# A nanobody against the ATP-binding domain of DBP3

The target was the helicase ATP-binding domain of DBP3, an ATP-dependent RNA helicase from Ajellomyces capsulatus. The site combined a helical surface, bearing both hydrophobic and charged side chains, with an adjoining loop. The binder was a nanobody (VHH) of 112 residues.

Target sequence: WPYLFAGRDVIGVAETGSGKTLAFGVPCIRKVLEINASHSSFRISAVIITPTRELAMQIHDQLVKFTPNGVGLACIYGGASKDDQRRALKKASVIVATPGRLKDFHSDESLNLKKVKYLVLDEADRMLDKGFEQDIKDIVSAMPSSRKRQTVMFTATWPISVRKLATTFMKEPVTV

Starting nanobody: EVQLVESGGGLVQAGGSLRLSCVASGITLEDELMAWYRQPPGNERDWVATILRKQKYYADSVKGRFTVSRDNAKNTLYLQMNSLEPEDTATYYCWDLDALIWGQGTLVTVSS

The predicted pose of the binder on its target:
């Protein structure tokens, strides 16, 4: 994935279970480490949005294995304690989240997305099938523009709704 | 072929020092996100240290005792281990996280 390391926006057309978590996860951790070296304050610098709590937990568990202790990871999803997740957000640099709970925390001002530099939209077609389109639009609109962040999308199918999402939120993406 | 080869392990008494080396071939380490991990006997791998350019990060258990460094001219990653304790006994692995490769490890045994 040389385009990810070059900082390009990337669309990956891949089936579920293709080992994509390391492909987007290592560049995510690298970018966060570079940001943290330049700034002394905590900030949410990377967000990974995925359609289900089970997938969010799987991604988070894989990232933990290669993330240095100085990089805070938070896993955000519905059906679990909101207070526990809010506490995790206070030190988070990287968020792995489902759209609904992430939107909820954004709406109640528990987190600040204005410094996000790395965004992953994982299984975008499934997120749209689950009715999360407006939640995703609201969340991503609170982030820096596509010119100021790197955005990566993974999707198995390429319907017009997914293409519109890419056109709206990505800058000259390379499809792989 | 890309390879990482760890060396410098051995038996050392508590309080002693060792320097581990990780020599890379087939890739240039200069801008790679590199890490040291260790696997104590019968346990899972634990993160030890990470280096990206000049930024260095350490697990709490080794902070102040271990130093990670890189010599770009020799394409080699180092782990200087001081004030060793029996709990530091493990096989130590060098990882290039960008390339997703790791070596076969080098065994460090710290006796009391």
């Amino acid at each position: 994935w040389p385009y990810l390391f070059a900082g390009r926006d990337v669309i990956g057309v891949a089936e579920t279970g293709s080992g994509k978590t390391l492909a987007f996860g290592v560049p995510c951790i690298r970018k966060v480490l570079e940001i943290n070296a330049s700034h002394s304050s905590f900030r949410i610098s990377a967000v990974i949005i995925t359609p289900t709590r089970e997938l969010a937990m799987q991604i988070h568990d894989q990232l933990v294995k290669f993330t240095p202790n100085g990089v805070g990871l938070a896993c955000i999803y519905g059906g679990a304690s909101k207070d526990d997740q809010r506490r995790a957000l206070k030190k988070a640099s990287v968020i792995v989240a489902t759209p609904g709970r992430l939107k909820d925390f954004h709406s109640d001002e528990s987190l600040n997305l204005k410094k996000v530099k790395y965004l992953v939209l994982d299984e975008a077609d499934r997120m749209l099938d689950k009715g999360f389109e407006q939640d995703i639009k609201d969340i991503v609109s609170a982030m820096p523009s596509s010119r100021k962040r790197q955005t990566v999308m993974f999707t198995a199918t390429w319907p017009i709704s997914v293409r519109k999402l890419a056109t709206t939120f990505m800058k000259e993406p390379v499809t792989v | 072929e890309v390879q990482l080869v760890e060396s410098g392990g051995g038996l050392v008494q508590a309080g002693g020092s060792l320097r581990l080396s990780c020599v890379a071939s087939g890739i240039t380490l200069e801008d790679e996100l590199m890490a040291w991990y260790r696997q104590p006997p019968g346990n899972e791998r634990d993160w030890v240290a990470t280096i990206l350019r000049k930024q260095k990060y350490y697990a709490d258990s080794v902070k102040g005792r271990f130093t990670v460094s890189r010599d770009n001219a020799k394409n080699t990653l180092y782990l200087q281990m001081n004030s060793l304790e029996p709990e530091d006994t493990a096989t130590y692995y060098c990882w290039d996280l960008d390339a997703l490769i790791w070596g076969q490890g080098t065994l460090v045994t710290v006796s009391s």

Residues are numbered sequentially along each chain, not by an antibody scheme. Every structure and outcome here came from prediction, and none from laboratory measurement.

The target's helices presented Phe5, Leu22, Val26, Leu33 and Phe66 alongside the charged Arg30, Glu34 and Lys65, and its loop supplied Pro68, Asn69 and Gly70. At the start, the nanobody's CDR1 and CDR3 loops met the helices, CDR2 spanned helix and loop, and framework residues Tyr37 and Trp47 also made contact. Each trial was built on, and compared with, the best design so far, called the current lead.

## The rim and the Pro68 loop

Trial 1 made the substitution L100N in CDR3, and the binder's predicted hold on the target was stronger. Leu100 had rested against target Leu22, which the polar Asn100 only grazed. Elsewhere, binder Trp95 settled against Leu22, Gln55 gained a hydrogen bond to the backbone of target Leu33, and the backbone of Tyr58 gained one to target Asn69. Giving up the leucine contact may have let the whole nanobody sit better. The variant became the current lead.

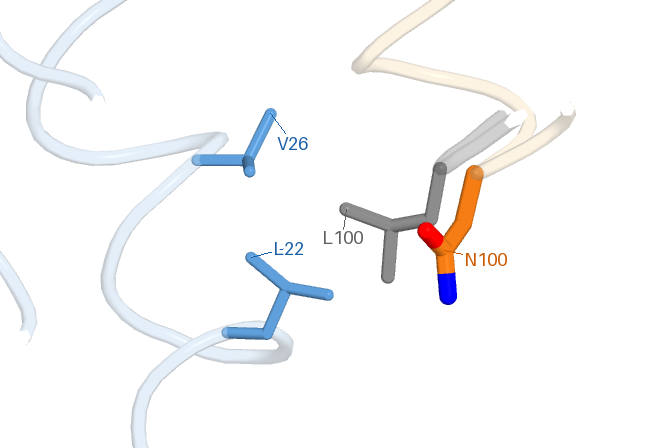
L100N beside target Leu22 and Val26, with the old side chain in gray, the new one in orange and target residues in blue. The close-ups each come from a single predicted structure, whose polar contacts are dashed; the text follows the consensus of the predictions, so the two can differ.

Trial 2, Y57S in CDR2, led to a large loss of predicted affinity. Tyr57 had lain against target Leu33 and Pro68, bridging helix and loop, and with serine the nanobody could not be placed reliably. Serine keeps a hydroxyl but lacks the ring and its reach, so the aromatic surface was probably what mattered. Tyr57 stayed.

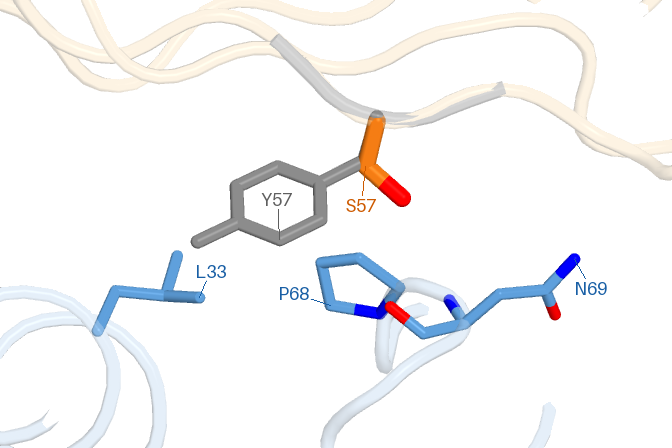
Y57S laid onto the earlier design's pose, with target Leu33, Pro68 and Asn69.

Trial 3 introduced A59T in CDR2, which kept predicted affinity about level with the current lead. Alanine and threonine alike only brushed target Asn69, so the added hydroxyl and methyl groups apparently had little to engage. The substitution was not carried forward.

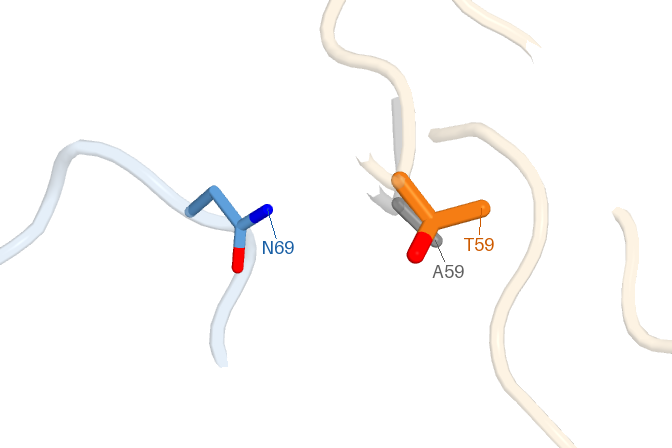
A59T beside target Asn69.

## The helical face

Trial 4 combined L33V in CDR1 with N100D in CDR3, and the prediction was that binding would be greatly diminished. Binder Leu33 had leaned on target Arg30, while Asn100 had hardly reached target Leu22; the variant had no dependable bound arrangement. Valine may have been too short, or aspartate's charge unwelcome near a hydrophobic residue. The effects could not be separated, and both substitutions were dropped.

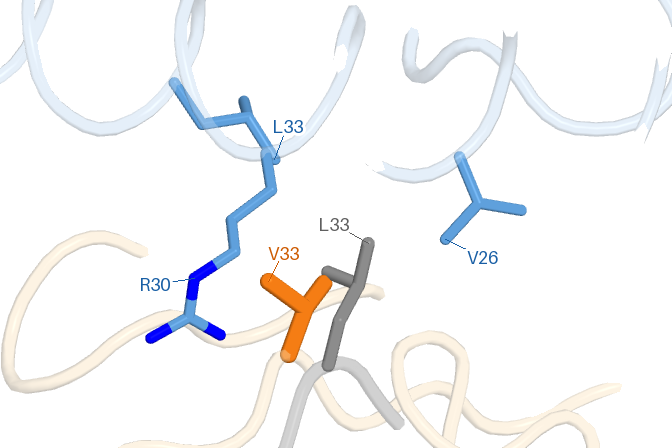
The binder's L33V substitution, with target Val26, Arg30 and Leu33.

Under L97V, the CDR3 substitution of trial 5, modelled binding was far worse. Leu97 had nestled against target Val26 and Phe66, a nonpolar patch well matched to leucine. With valine, the binder's position became uncertain. Valine is also hydrophobic but is shorter and branches nearer the backbone, which suggested that this patch required reach and shape as well. Leu97 was retained.

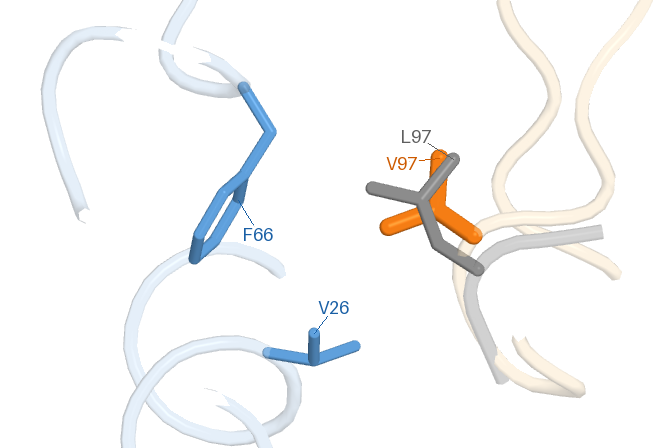
L97V beside target Val26 and Phe66.

Trial 6 paired W95H with D98Q in CDR3, and the binder's computed grip on the target was firmer. Trp95 had touched target Leu22 and Phe66, whereas the smaller His95 kept only Phe66, against which binder Tyr37 now also packed. Asp98 had contacted target Phe5 and formed a salt bridge with target Arg30. Gln98 kept Phe5 and both lay against Arg30 and hydrogen-bonded to it. A longer, neutral amide may have fitted the arginine better than a short carboxylate, though neither substitution was tested alone. Both entered the current lead.

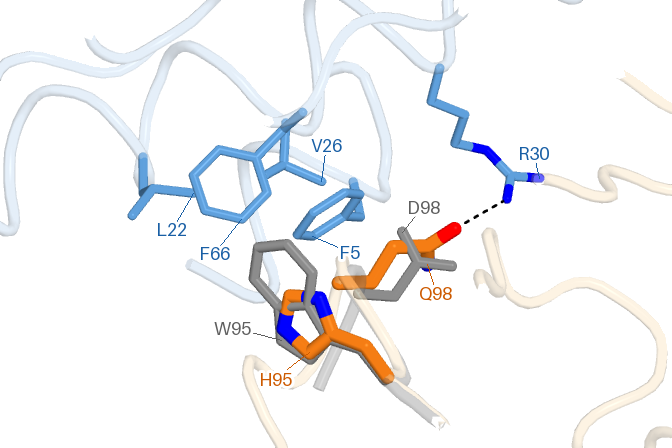
W95H and D98Q among target Phe5, Leu22, Val26, Arg30 and Phe66.

Trial 7, R53F in CDR2 with L97K in CDR3, brought a steep fall in predicted affinity. Arg53 had sat close to the like charge of target Arg30, and Leu97 had covered target Val26 and Phe66. No trustworthy complex emerged for the variant. Placing a charged lysine on a nonpolar patch plausibly outweighed any relief of repulsion, although Phe53 may have done harm of its own. Neither was kept.

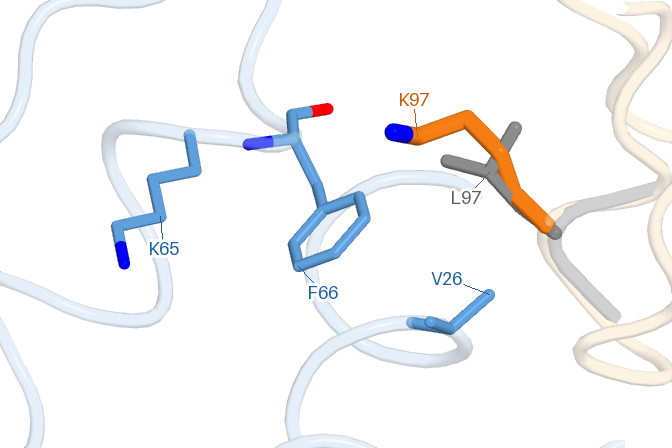
L97K laid onto the earlier design's pose, with target Val26, Lys65 and Phe66.

Trial 8 introduced D31Y in CDR1, which lowered expected affinity far below that of the current lead. Residue 31 hydrogen-bonded to target Arg30 through its backbone both before and after. Farther away, however, Gln55 lost its bond to the backbone of target Leu33, and Leu97 lost contact with target Phe66. The bulky ring, or the removal of a negative charge near Arg30, may have shifted the whole binder. Asp31 stayed.

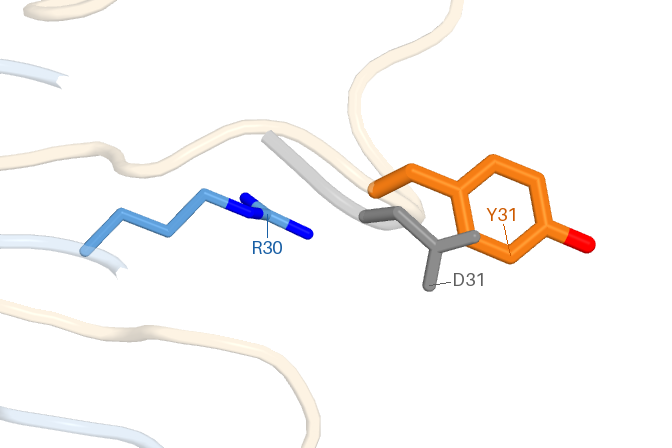
D31Y beside target Arg30.

## The flanks at Asn69, Phe5 and Leu22

Trial 9 combined Y58N in CDR2 with Q98N in CDR3, and by the prediction the pair likely weakened binding. The backbone hydrogen bond from residue 58 to target Asn69 gave way to a glancing contact. Asn98 still met target Phe5 but no longer engaged Arg30, as might follow from a side chain one methylene shorter. Gln55 also lost its bond to the backbone of target Leu33. Either substitution could have been responsible, and both were discarded.

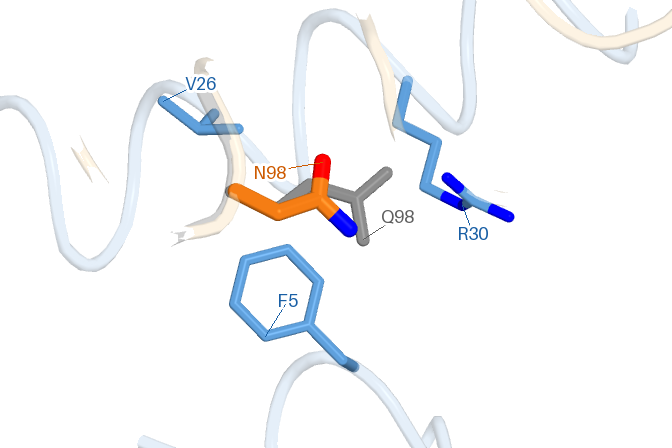
Q98N with target Phe5, Val26 and Arg30.

Under N100L in trial 10, which restored the starting residue, predicted binding was worse. Asn100 had made no lasting contact with the target, while leucine reached target Trp1 and Leu22. These added contacts did not explain the result, but the outcome agreed with trial 1: asparagine was favored over leucine in both backgrounds, perhaps through an effect on the shape of CDR3. Asn100 remained.

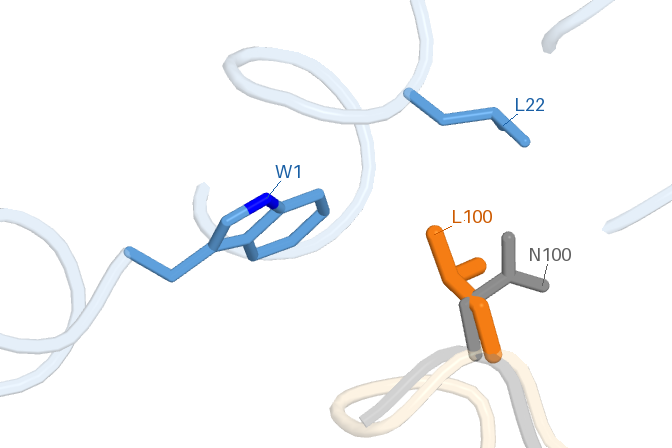
N100L beside target Trp1 and Leu22.

## CDR2 against Pro68

Trial 11 made T50V and Y58D together, and the binder's predicted hold was much weaker. Thr50 had sat against target Pro68 and the Tyr58 backbone had bonded to target Asn69, but the variant found no well-defined position. Valine removed threonine's hydroxyl at nearly constant size, and aspartate replaced an aromatic ring with a charge. Either could have unsettled this part of CDR2, and neither was adopted.

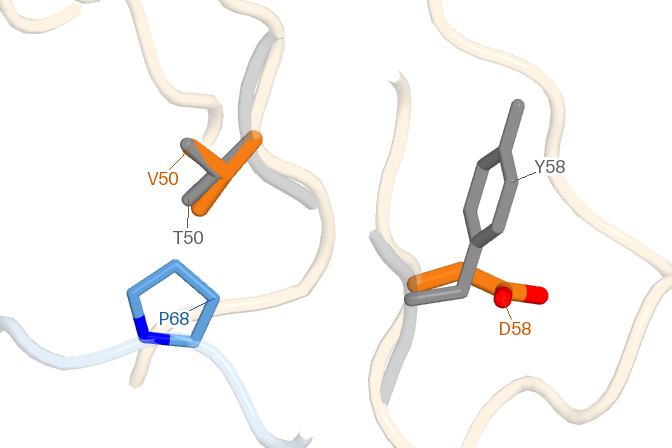
T50V and Y58D laid onto the earlier design's pose, with target Pro68.

Trial 12, T50I alone, produced a large drop in computed affinity. Where threonine had fitted against target Pro68, isoleucine left the binding geometry unresolved. A more hydrophobic side chain might seem a natural partner for proline, yet both variants with a nonpolar residue here fared badly. The hydroxyl may have been needed, or isoleucine may simply have been too large. Thr50 stayed.

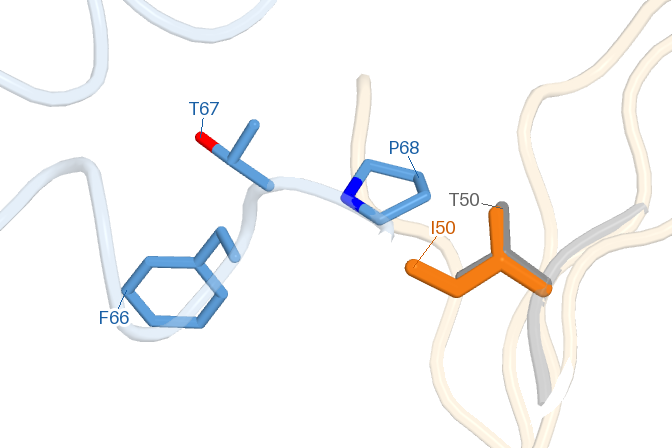
T50I laid onto the earlier design's pose, with target Phe66, Thr67 and Pro68.

## The helix bearing Arg30

Trial 13 introduced L33N in CDR1, which sharply reduced predicted affinity relative to the current lead. Binder Leu33 had pressed on target Arg30, and with asparagine no convincing placement was found. Arginine offers a hydrocarbon stem as well as a charged tip, and leucine may have supplied nonpolar cover that a shorter or polar residue could not. That reading also fitted the valine of trial 4. The leucine was retained.

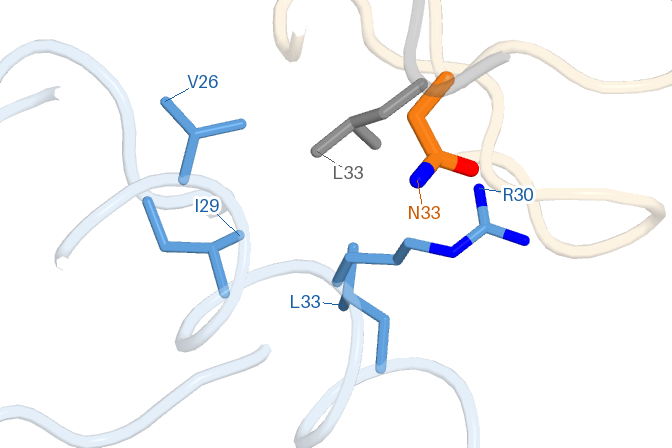
The binder's L33N substitution laid onto the earlier design's pose, with target Val26, Ile29, Arg30 and Leu33.

Trial 14 combined D31E in CDR1 with L97A in CDR3, and the pair was predicted to diminish binding severely. The Asp31 backbone had bonded to target Arg30, and Leu97 had contacted target Val26 and Phe66; the variant's placement was too uncertain to read. Alanine removed most of the leucine side chain, a plausible cause given trial 5, although the longer glutamate could have contributed. Both were set aside.

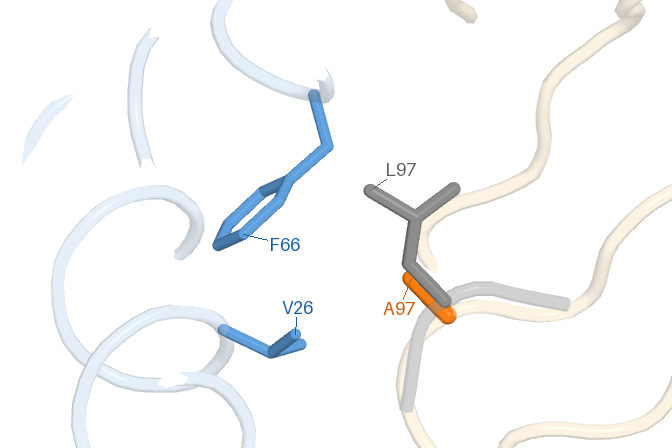
L97A beside target Val26 and Phe66.

Under L52F, the CDR2 substitution of trial 15, modelled binding was better. Leu52 had lain on target Arg30 and Leu33, and Phe52 kept both while extending to Glu34. Gln55 also came to rest against target Leu33, although binder Leu33 lost its contact with Arg30 and His95 its contact with target Phe66. The broad ring seemingly covered the helix well enough to offset those losses. The variant became the current lead.

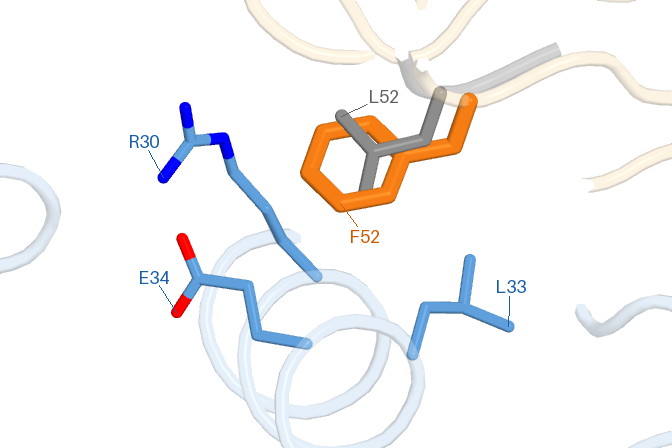
L52F with target Arg30, Leu33 and Glu34.

## The assembled interface

The best design overall carried L52F, W95H, D98Q and L100N. It was predicted to bind far better than the starting nanobody, with moderate confidence in the modelled interface.

Final nanobody: EVQLVESGGGLVQAGGSLRLSCVASGITLEDELMAWYRQPPGNERDWVATIFRKQKYYADSVKGRFTVSRDNAKNTLYLQMNSLEPEDTATYYCHDLQANIWGQGTLVTVSS

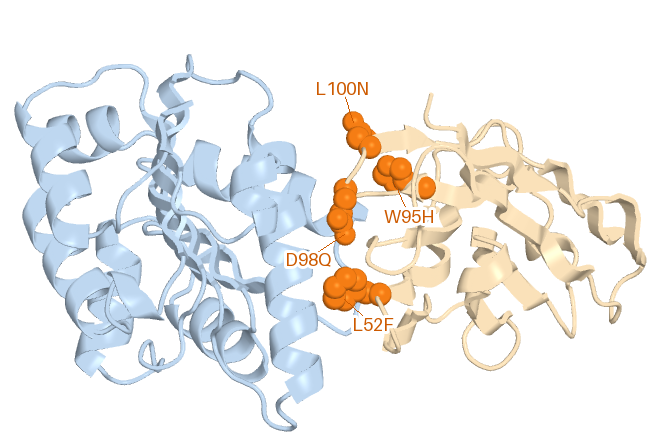
The whole final complex, with the target in pale blue, the binder in pale orange and the side chains changed by L52F, W95H, D98Q and L100N as orange spheres.

The predictions favored a binder that covered the target's helical face with well-fitted hydrophobic side chains: leucine at 97 for Val26 and Phe66, phenylalanine at 52 for Arg30, Leu33 and Glu34, and tyrosine at 57 between Leu33 and Pro68. Near target Arg30 they favored aspartate at binder position 31, leucine at 33 (even though its direct contact lapsed in the final design), and glutamine at 98, introduced together with histidine at 95. At the target's loop, small, polar Thr50 was preferred against Pro68, with the Tyr58 backbone bonding to Asn69. Binder Tyr37, Trp47 and Gln55 also made contacts but were never varied.

The predictions disfavored shortening binder residues 33, 57 or 97, and placing tyrosine at 31 or isoleucine at 50. New charges at 58, 97 or 100 appeared only in poorly performing pairs, so they warranted caution. Added hydrophobic contact was no general remedy: it was favored at 52, over the helix, whereas at 100 an asparagine with little contact was preferred to a leucine that reached the target.